A binder for this cyanobacterial transglycosylase SLT domain-containing protein faces a chemically mixed surface. Helices and loops place hydrophobic side chains beside charges and polar groups, and any polar group that is buried needs a partner to replace the water it loses.

Target sequence: MRLLLGGMIVSLGLWTLPVQAQQVTNTQVGALVEALRLAAPKTGKTNDGLYSEWQITPGIIPSWSKQCIGKELTPQELEASPAKAREIVSCIARRELQKQYVAGNRNETTAVRRTACWWMTGNASGCNSGATATYVQRVVEFYQQQSAKKPVEPVSTSSNYRPQIPKN

Starting minibinder, 71 residues: QDEDEERKPAIFRYIRLQVLDAVEAAGKGKGNAREEIRRLKAMLKRYQEEHPKYFTEEQVKELLELLEAAL

The predicted pose of the binder on its target:
């Protein structure tokens, strides 16, 4: 069968296509979620009317939790479960980062800037000066620091065929 | 999910960021910080009257206390 080696040419083409995919990765979403946590402005007060380490406003918590985990949480329930807070923030961050990746001409840094701007202001644009520009730059810097960390490879060196981590 | 519903919580975070920035500027003695504090106080009162669902009474009270302490 052919030294035509069309398989080699096809293989080269296949290896380059995933780099061009438009979907954000779990690694990118994770880096953004950590960046939002680290960049959250602090009042120096323990009761500032915001919930979790991501400082989520209480009015959106039922809607975001319903959207992301299939049930409404109260602000107090969200505060009591850092794991659920991270799950909900990851869900919202993925949705928004993907949207802004497309809207930002598929530039990763632009997508992060636009998502941070939206996270703070409700609009993906208009964070070009003052405190919002400073905030967005801080998010970008934390994102880049998190992205420089290598992802922990899943311990699926396992040759076994069973799921090793049960779903909740 | 209505964009207006998601925008309302972000408006609070946006205003809170501006309040914290103004308080920091006042602590550093920047010349326009007092005027910015007055603007933010007036804006918070207007938002509370016109958009009472953007901010809880506790959120408004906290932001006003931060601004007043910086004067």
């Amino acid at each position: 069968m052919r030294l035509l080696l069309g398989g080699m040419i096809v293989s080269l083409g296949l290896w380059t296509l995933p780099v061009q995919a438009q979907q954000v990765t779990n690694t990118q979403v994770g880096a953004l979620v950590e960046a939002l946590r680290l960049a959250a402005p602090k009042t120096g007060k323990t009761n500032d009317g915001l919930y979790s380490e991501w400082q989520i406003t209480p009015g959106i918590i039922p809607s975001w939790s319903k959207q992301c985990i299939g049930k409404e949480l109260t602000p107090q329930e969200l505060e009591a479960s850092p794991a659920k807070a991270r799950e909900i923030v990851s869900c919202i961050a993925r949705r928004e980062l993907q949207k802004q990746y497309v809207a930002g001409n598929r530039n990763e840094t632009t997508a992060v800037r636009r998502t941070a701007c939206w996270w703070m202001t409700g609009n993906a644009s208009g964070c070009n000066s003052g405190a919002t520009a400073t905030y967005v730059q801080r998010v970008v810097e934390f994102y880049q620091q998190q992205s420089a960390k290598k992802p922990v490879e899943p311990v699926s060196t396992s040759s076994n065929y069973r799921p090793q981590i049960p779903k909740n | 999910q209505d964009e207006d519903e998601e925008r309302k919580p972000a408006i609070f975070r946006y205003i809170r960021l501006q309040v914290l920035d103004a308080v920091e500027a006042a602590g550093k003695g920047k010349g326009n910080a007092r005027e910015e504090i007055r603007r933010l106080k007036a804006m918070l009162k207007r938002y509370q009257e016109e958009h009472p669902k953007y901010f809880t009474e506790e959120q408004v009270k906290e932001l006003l206390e931060l601004l007043e302490a910086a004067l």

The starting design laid its first helix across the site, while its third helix met a target loop. All structures and binding effects described here were computed by a prediction model, not measured in a laboratory.

## Step 1: R13A

The swap R13A came out far behind the starting design in the prediction. Binder Arg13 had hydrogen-bonded to the backbone of target Trp119, which an alanine side chain cannot do. The variant could not be placed reliably, suggesting that the arginine anchored the first helix.

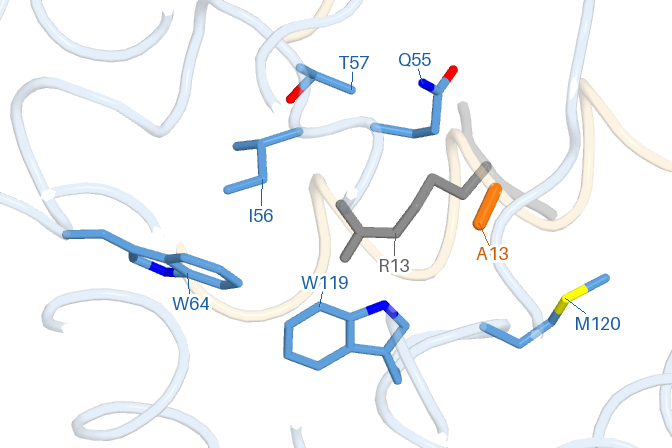
R13A near target Thr57, Trp119 and Met120, with the old side chain gray, the new one orange and target residues blue. Each close-up shows one of several predicted models, with close polar atoms joined by dashes; only those that persist from model to model count as bonds in the text.

## Step 2: R7P

With R7P, predicted binding was much weaker. Binder Arg7 had hydrogen-bonded to target Asn123. Proline lacks a donor and can distort a helix, and either property might explain why no dependable complex emerged.

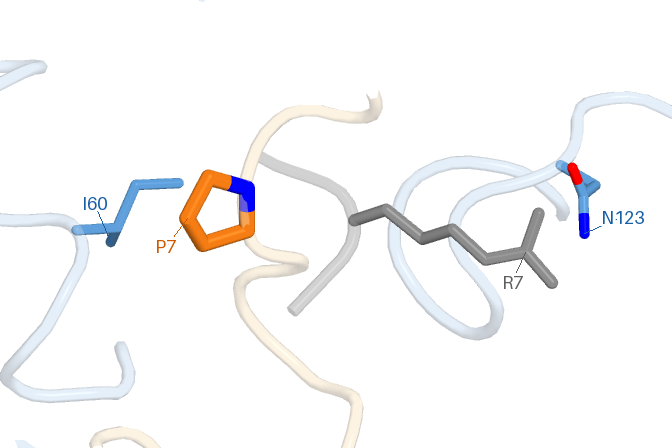
R7P with target Ile60 and Asn123.

## Step 3: E5P+R7N

Together, E5P+R7N were expected to hurt greatly. Binder Glu5 had only grazed target Ile60, while Arg7 had reached target Asn123; the new contacts were uncertain. A helical proline, the shorter reach of asparagine or both could have been responsible.

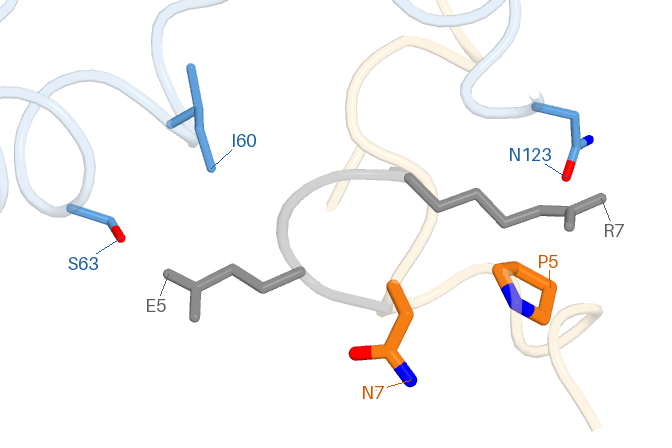
E5P+R7N laid onto the earlier pose, near target Ile60, Ser63 and Asn123.

## Step 4: E3D+R16F

The prediction put E3D+R16F far behind, with no clear binding arrangement. Binder Glu3 had been peripheral, but Arg16 had hydrogen-bonded to the target's Pro41 backbone and Gln55, formed a salt bridge with its Asp48 and rested against its Leu50. Phenylalanine cannot supply those polar bonds, making it the likelier cause, although it was not tested alone.

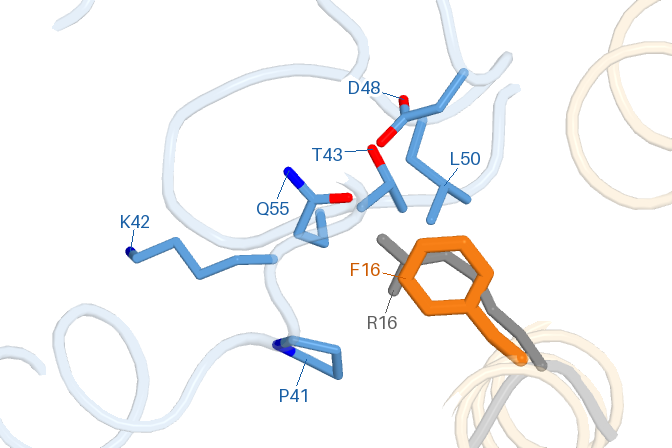
R16F among target Pro41, Asp48, Leu50 and Gln55.

## Step 5: L20E

Predicted binding became much weaker with L20E, and the binder's placement was uncertain. Its Leu20 had lain against target Pro41 and Thr43. A carboxylate there would probably shed water without adequate compensation.

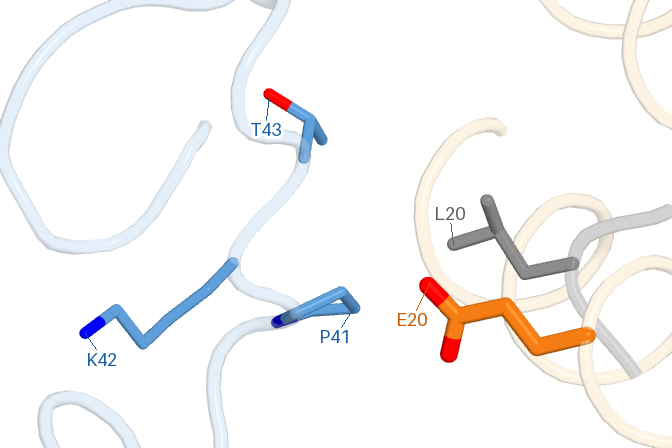
L20E beside target Pro41, Lys42 and Thr43.

## Step 6: R7K

The swap R7K came out ahead in the prediction and gave the best design so far. Binder Lys7 kept the hydrogen bond to target Asn123 and also settled against target Gly122, while binder Glu62 eased away from the like charge of target Asp48. Lysine may have fitted this loop better while preserving a long, positive donor.

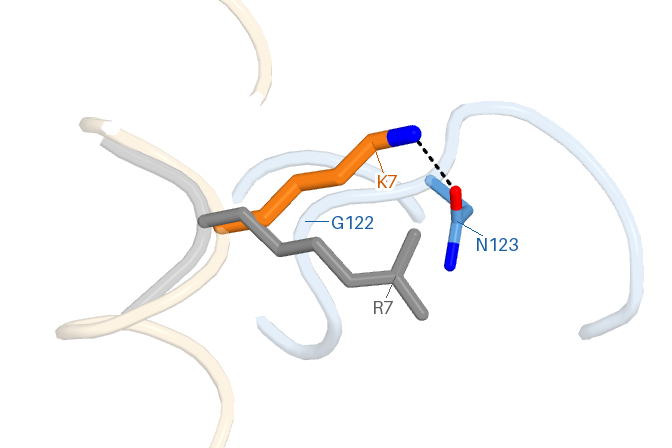
R7K beside target Gly122 and Asn123.

## Step 7: R16H

Added to the Lys7 design, R16H was expected to hurt severely. No trustworthy complex was found. Although polar, histidine is shorter than arginine and mostly neutral, so it probably could not span the target's Pro41, Asp48 and Gln55.

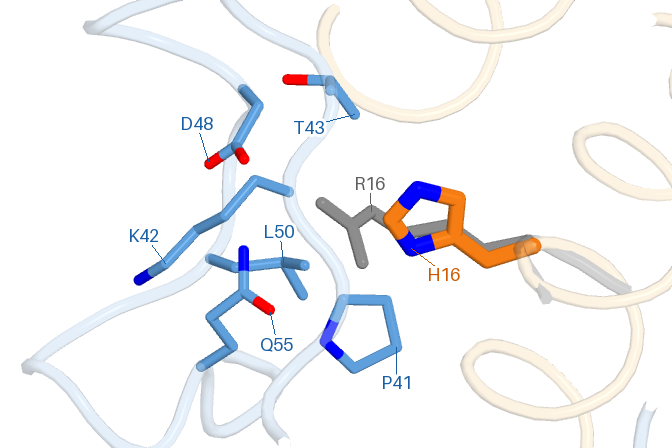
R16H with target Pro41, Asp48, Leu50 and Gln55.

## Step 8: R13E+E58S

The pair R13E+E58S fell far behind in the prediction and had no settled placement. Binder Glu58 had hydrogen-bonded to target Asn47, and Arg13 to the target's Trp119 backbone. Charged glutamate cannot donate to a backbone carbonyl, so position 13 was the main suspect given step 1, though E58S may have contributed.

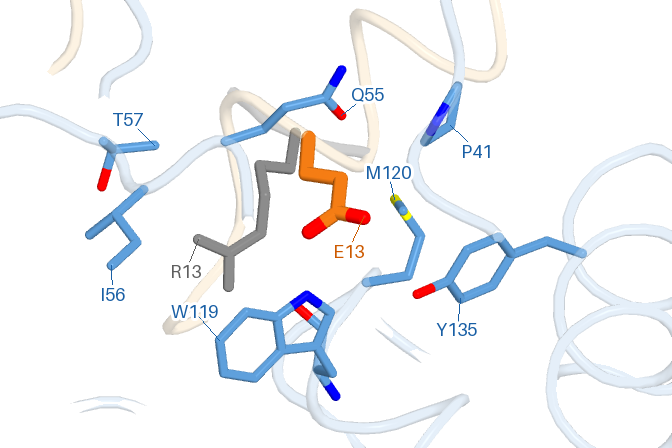
R13E laid onto the earlier pose, near target Gln55, Trp119 and Met120.

## Step 9: G27K

Predicted binding was stronger with G27K, which joined R7K in the best design so far. Neither residue at binder position 27 touched the target consistently, so direct contacts did not explain the gain; replacing glycine may have steadied the helix. Elsewhere, binder Glu5 gained a hydrogen bond to target Ser63, and binder Arg16 lost its salt bridge to target Asp48.

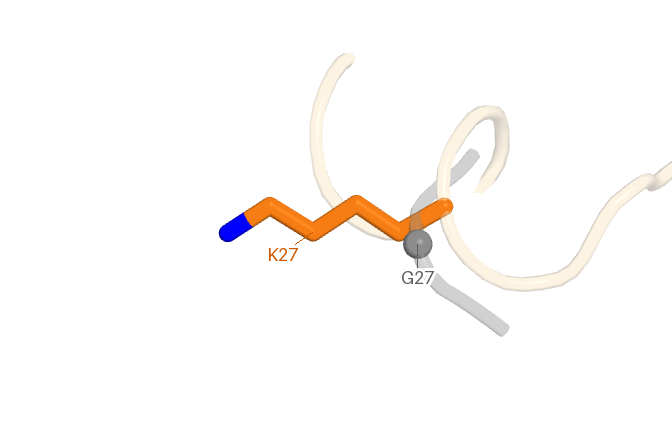
G27K, with no target residue close enough to be drawn.

## Step 10: D21V+T56M

The combination D21V+T56M came out far behind in the prediction. Binder position 21 still met target Ala131, and position 56 still only brushed target Pro58, leaving no obvious local cause. Valine's modest helix propensity is one possibility, but the swaps were not separated.

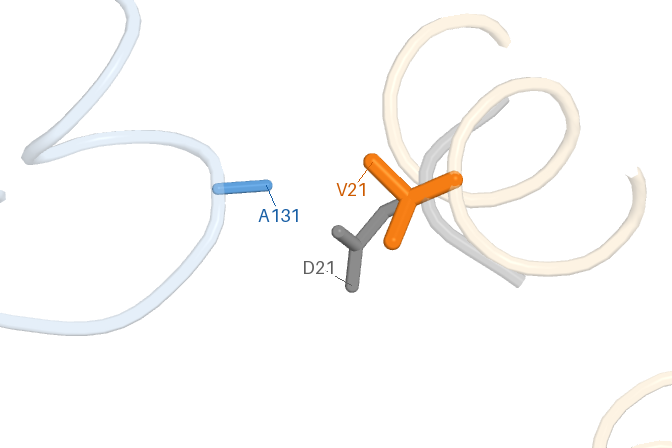
D21V beside target Ala131.

## Step 11: R13K

With R13K, predicted binding was weaker. Binder Lys13 kept the hydrogen bond to the target's Trp119 backbone and touched its Thr57, but lost arginine's close fit against Trp119 and Met120. The broad, flat guanidinium group therefore seemed to offer more than charge and a donor.

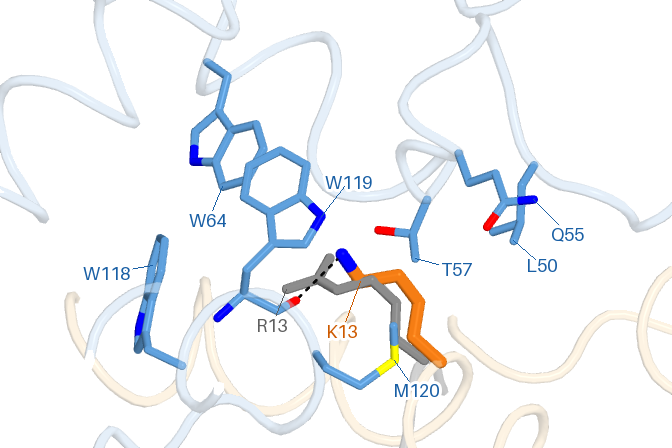
R13K among target Thr57, Trp119 and Met120.

## Step 12: F12R

The swap F12R was expected to hurt greatly. Like the phenylalanine, binder Arg12 lay against target Leu50 and Thr57, while binder Glu5 lost its hold on target Ile60 and Ser63. An aromatic ring probably suited the leucine surface better than a charged group did.

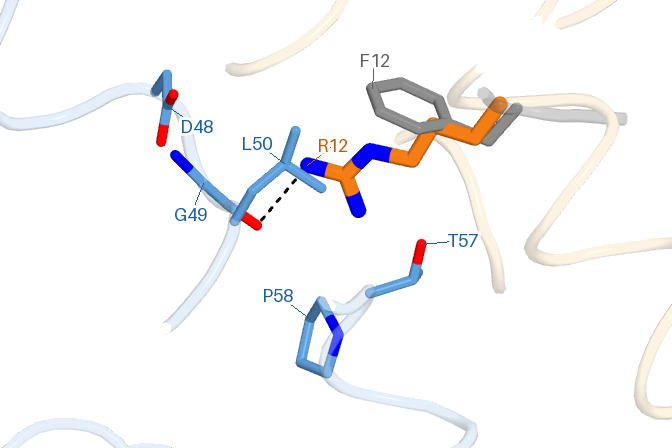
F12R near target Leu50, Thr57 and Pro58.

## Step 13: Q1Y+R13V

Much weaker predicted binding followed Q1Y+R13V, with no reliable arrangement of the chains. Binder Gln1 had hydrogen-bonded to target Gln67, so its replacement may have mattered. Valine's short reach toward target Trp119 was the likelier cause, given the other swaps of binder Arg13.

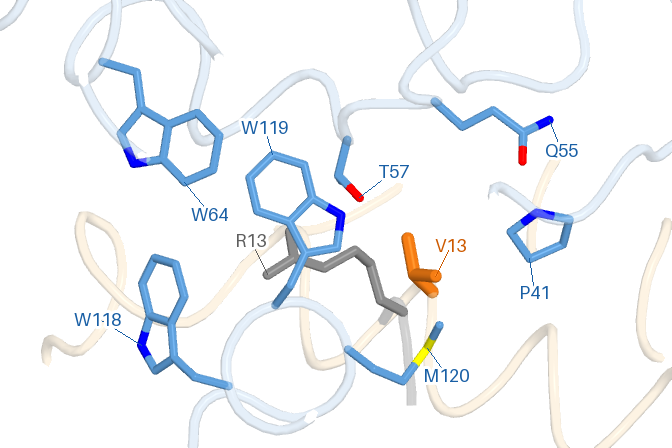
R13V with target Thr57, Trp119 and Met120.

## Step 14: E62Y

The prediction was about level for E62Y, which was not kept. Binder Tyr62 retained a hydrogen bond to target Thr43, touched target Lys45 and removed a negative charge beside target Asp48. Losses elsewhere, including the contact of binder Leu20 with target Pro41, may have offset any benefit.

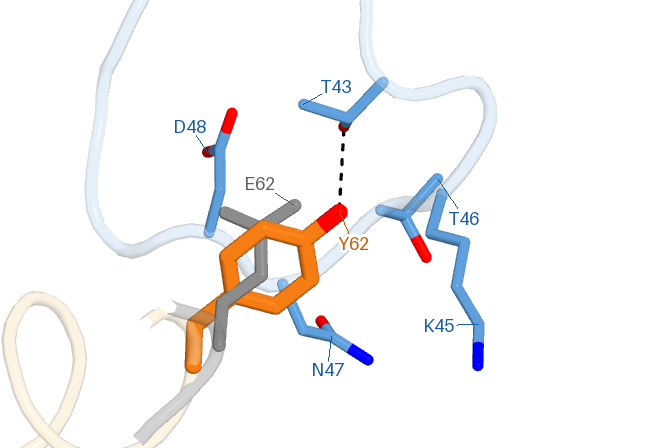
E62Y beside target Thr43, Lys45 and Asp48.

## Step 15: P9N+E62A

The pair P9N+E62A was expected to help, and both swaps entered the best design so far. Binder Asn9 hydrogen-bonded to target Thr57 and kept proline's contact with target Ile60. Binder Ala62 gave up the bond to target Thr43 but met target Asp48 without repulsion, and binder Glu65 gained a salt bridge to target Lys45. Removing a helical proline, relieving like charges or both may have contributed.

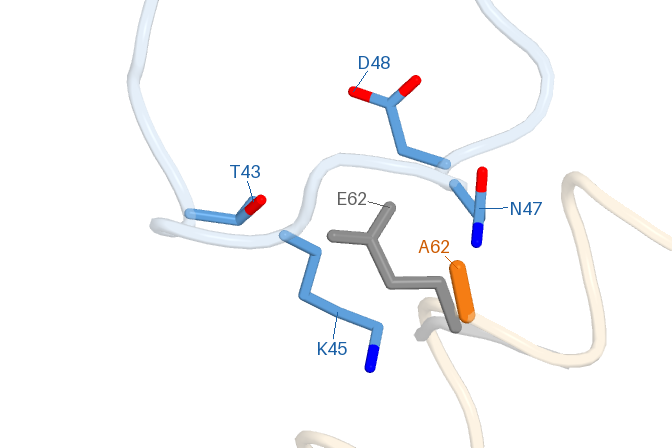
E62A near target Thr43, Lys45 and Asp48.

## Step 16: E58K

Predicted binding was essentially unchanged by E58K, and the swap was set aside. Binder Glu58 by then only skimmed the target loop, whereas Lys58 hydrogen-bonded to target Asn47 and lay along Asp48 and Gly49. These added contacts perhaps barely repaid the cost of ordering a flexible side chain.

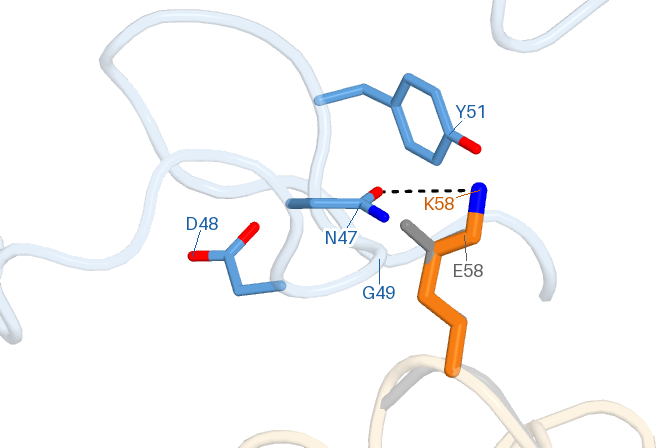
E58K beside target Asn47, Asp48 and Gly49.

## Step 17: N9A

The swap N9A came out about even in the prediction, so Asn9 stayed. Binder Ala9 touched target Ile60 but lost the hydrogen bond to target Thr57, while binder Arg13 and Arg16 regained polar bonds to target Trp119 and Asp48, respectively. The asparagine's bond thus appeared dispensable or readily compensated.

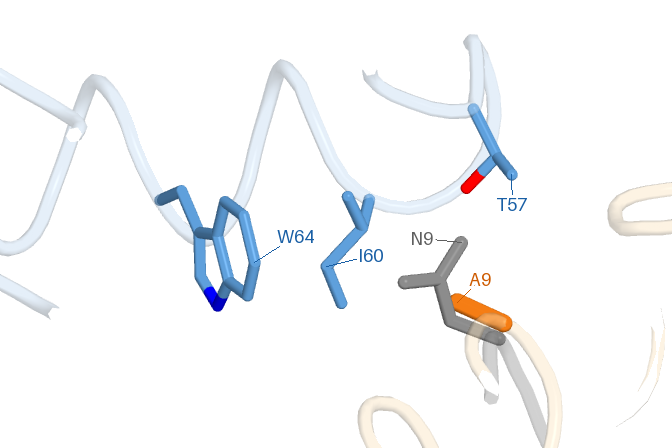
N9A with target Thr57, Ile60 and Trp64.

## What the target wants

The best design overall carried R7K+P9N+G27K+E62A and came out far ahead of the start in the prediction, with a confidently modelled interface.

Final sequence: QDEDEEKKNAIFRYIRLQVLDAVEAAKKGKGNAREEIRRLKAMLKRYQEEHPKYFTEEQVKALLELLEAAL

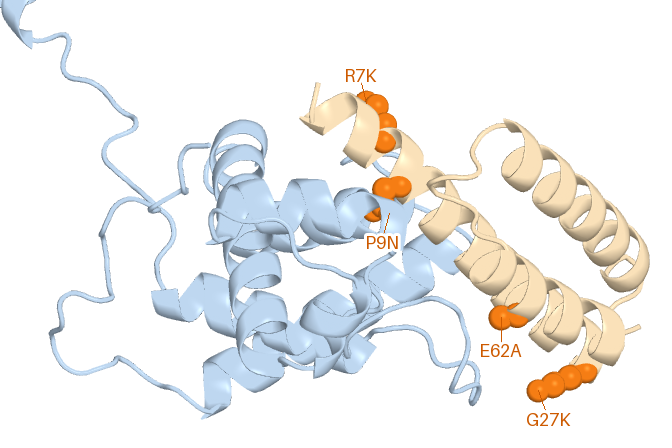
The final complex, with the target pale blue, the binder pale orange and side chains that differ from the start as orange spheres.

The predictions favored an interface carried by the binder's first helix, with arginine at positions 13 and 16. In the final model, Arg13 fitted against target Trp119 and Met120, though without its earlier hydrogen bond, and Arg16 bonded to the target's Pro41 backbone and Gln55. Binder position 7 favored a long donor for target Asn123, preferably lysine.

Around these, the predictions favored nonpolar side chains, with binder Phe12 on target Leu50 and binder Leu20 on target Pro41 and Thr43. Binder Tyr14 and Leu17 met the target around Met120 and Thr132 but were never varied. Asparagine or alanine served at binder position 9 alongside a neutral Ala62, and lysine was preferred to glycine at position 27, away from the interface. The changes to avoid, by these predictions, were replacing either central arginine, putting charge at position 12 or 20, introducing proline at position 7 and combining D21V with T56M.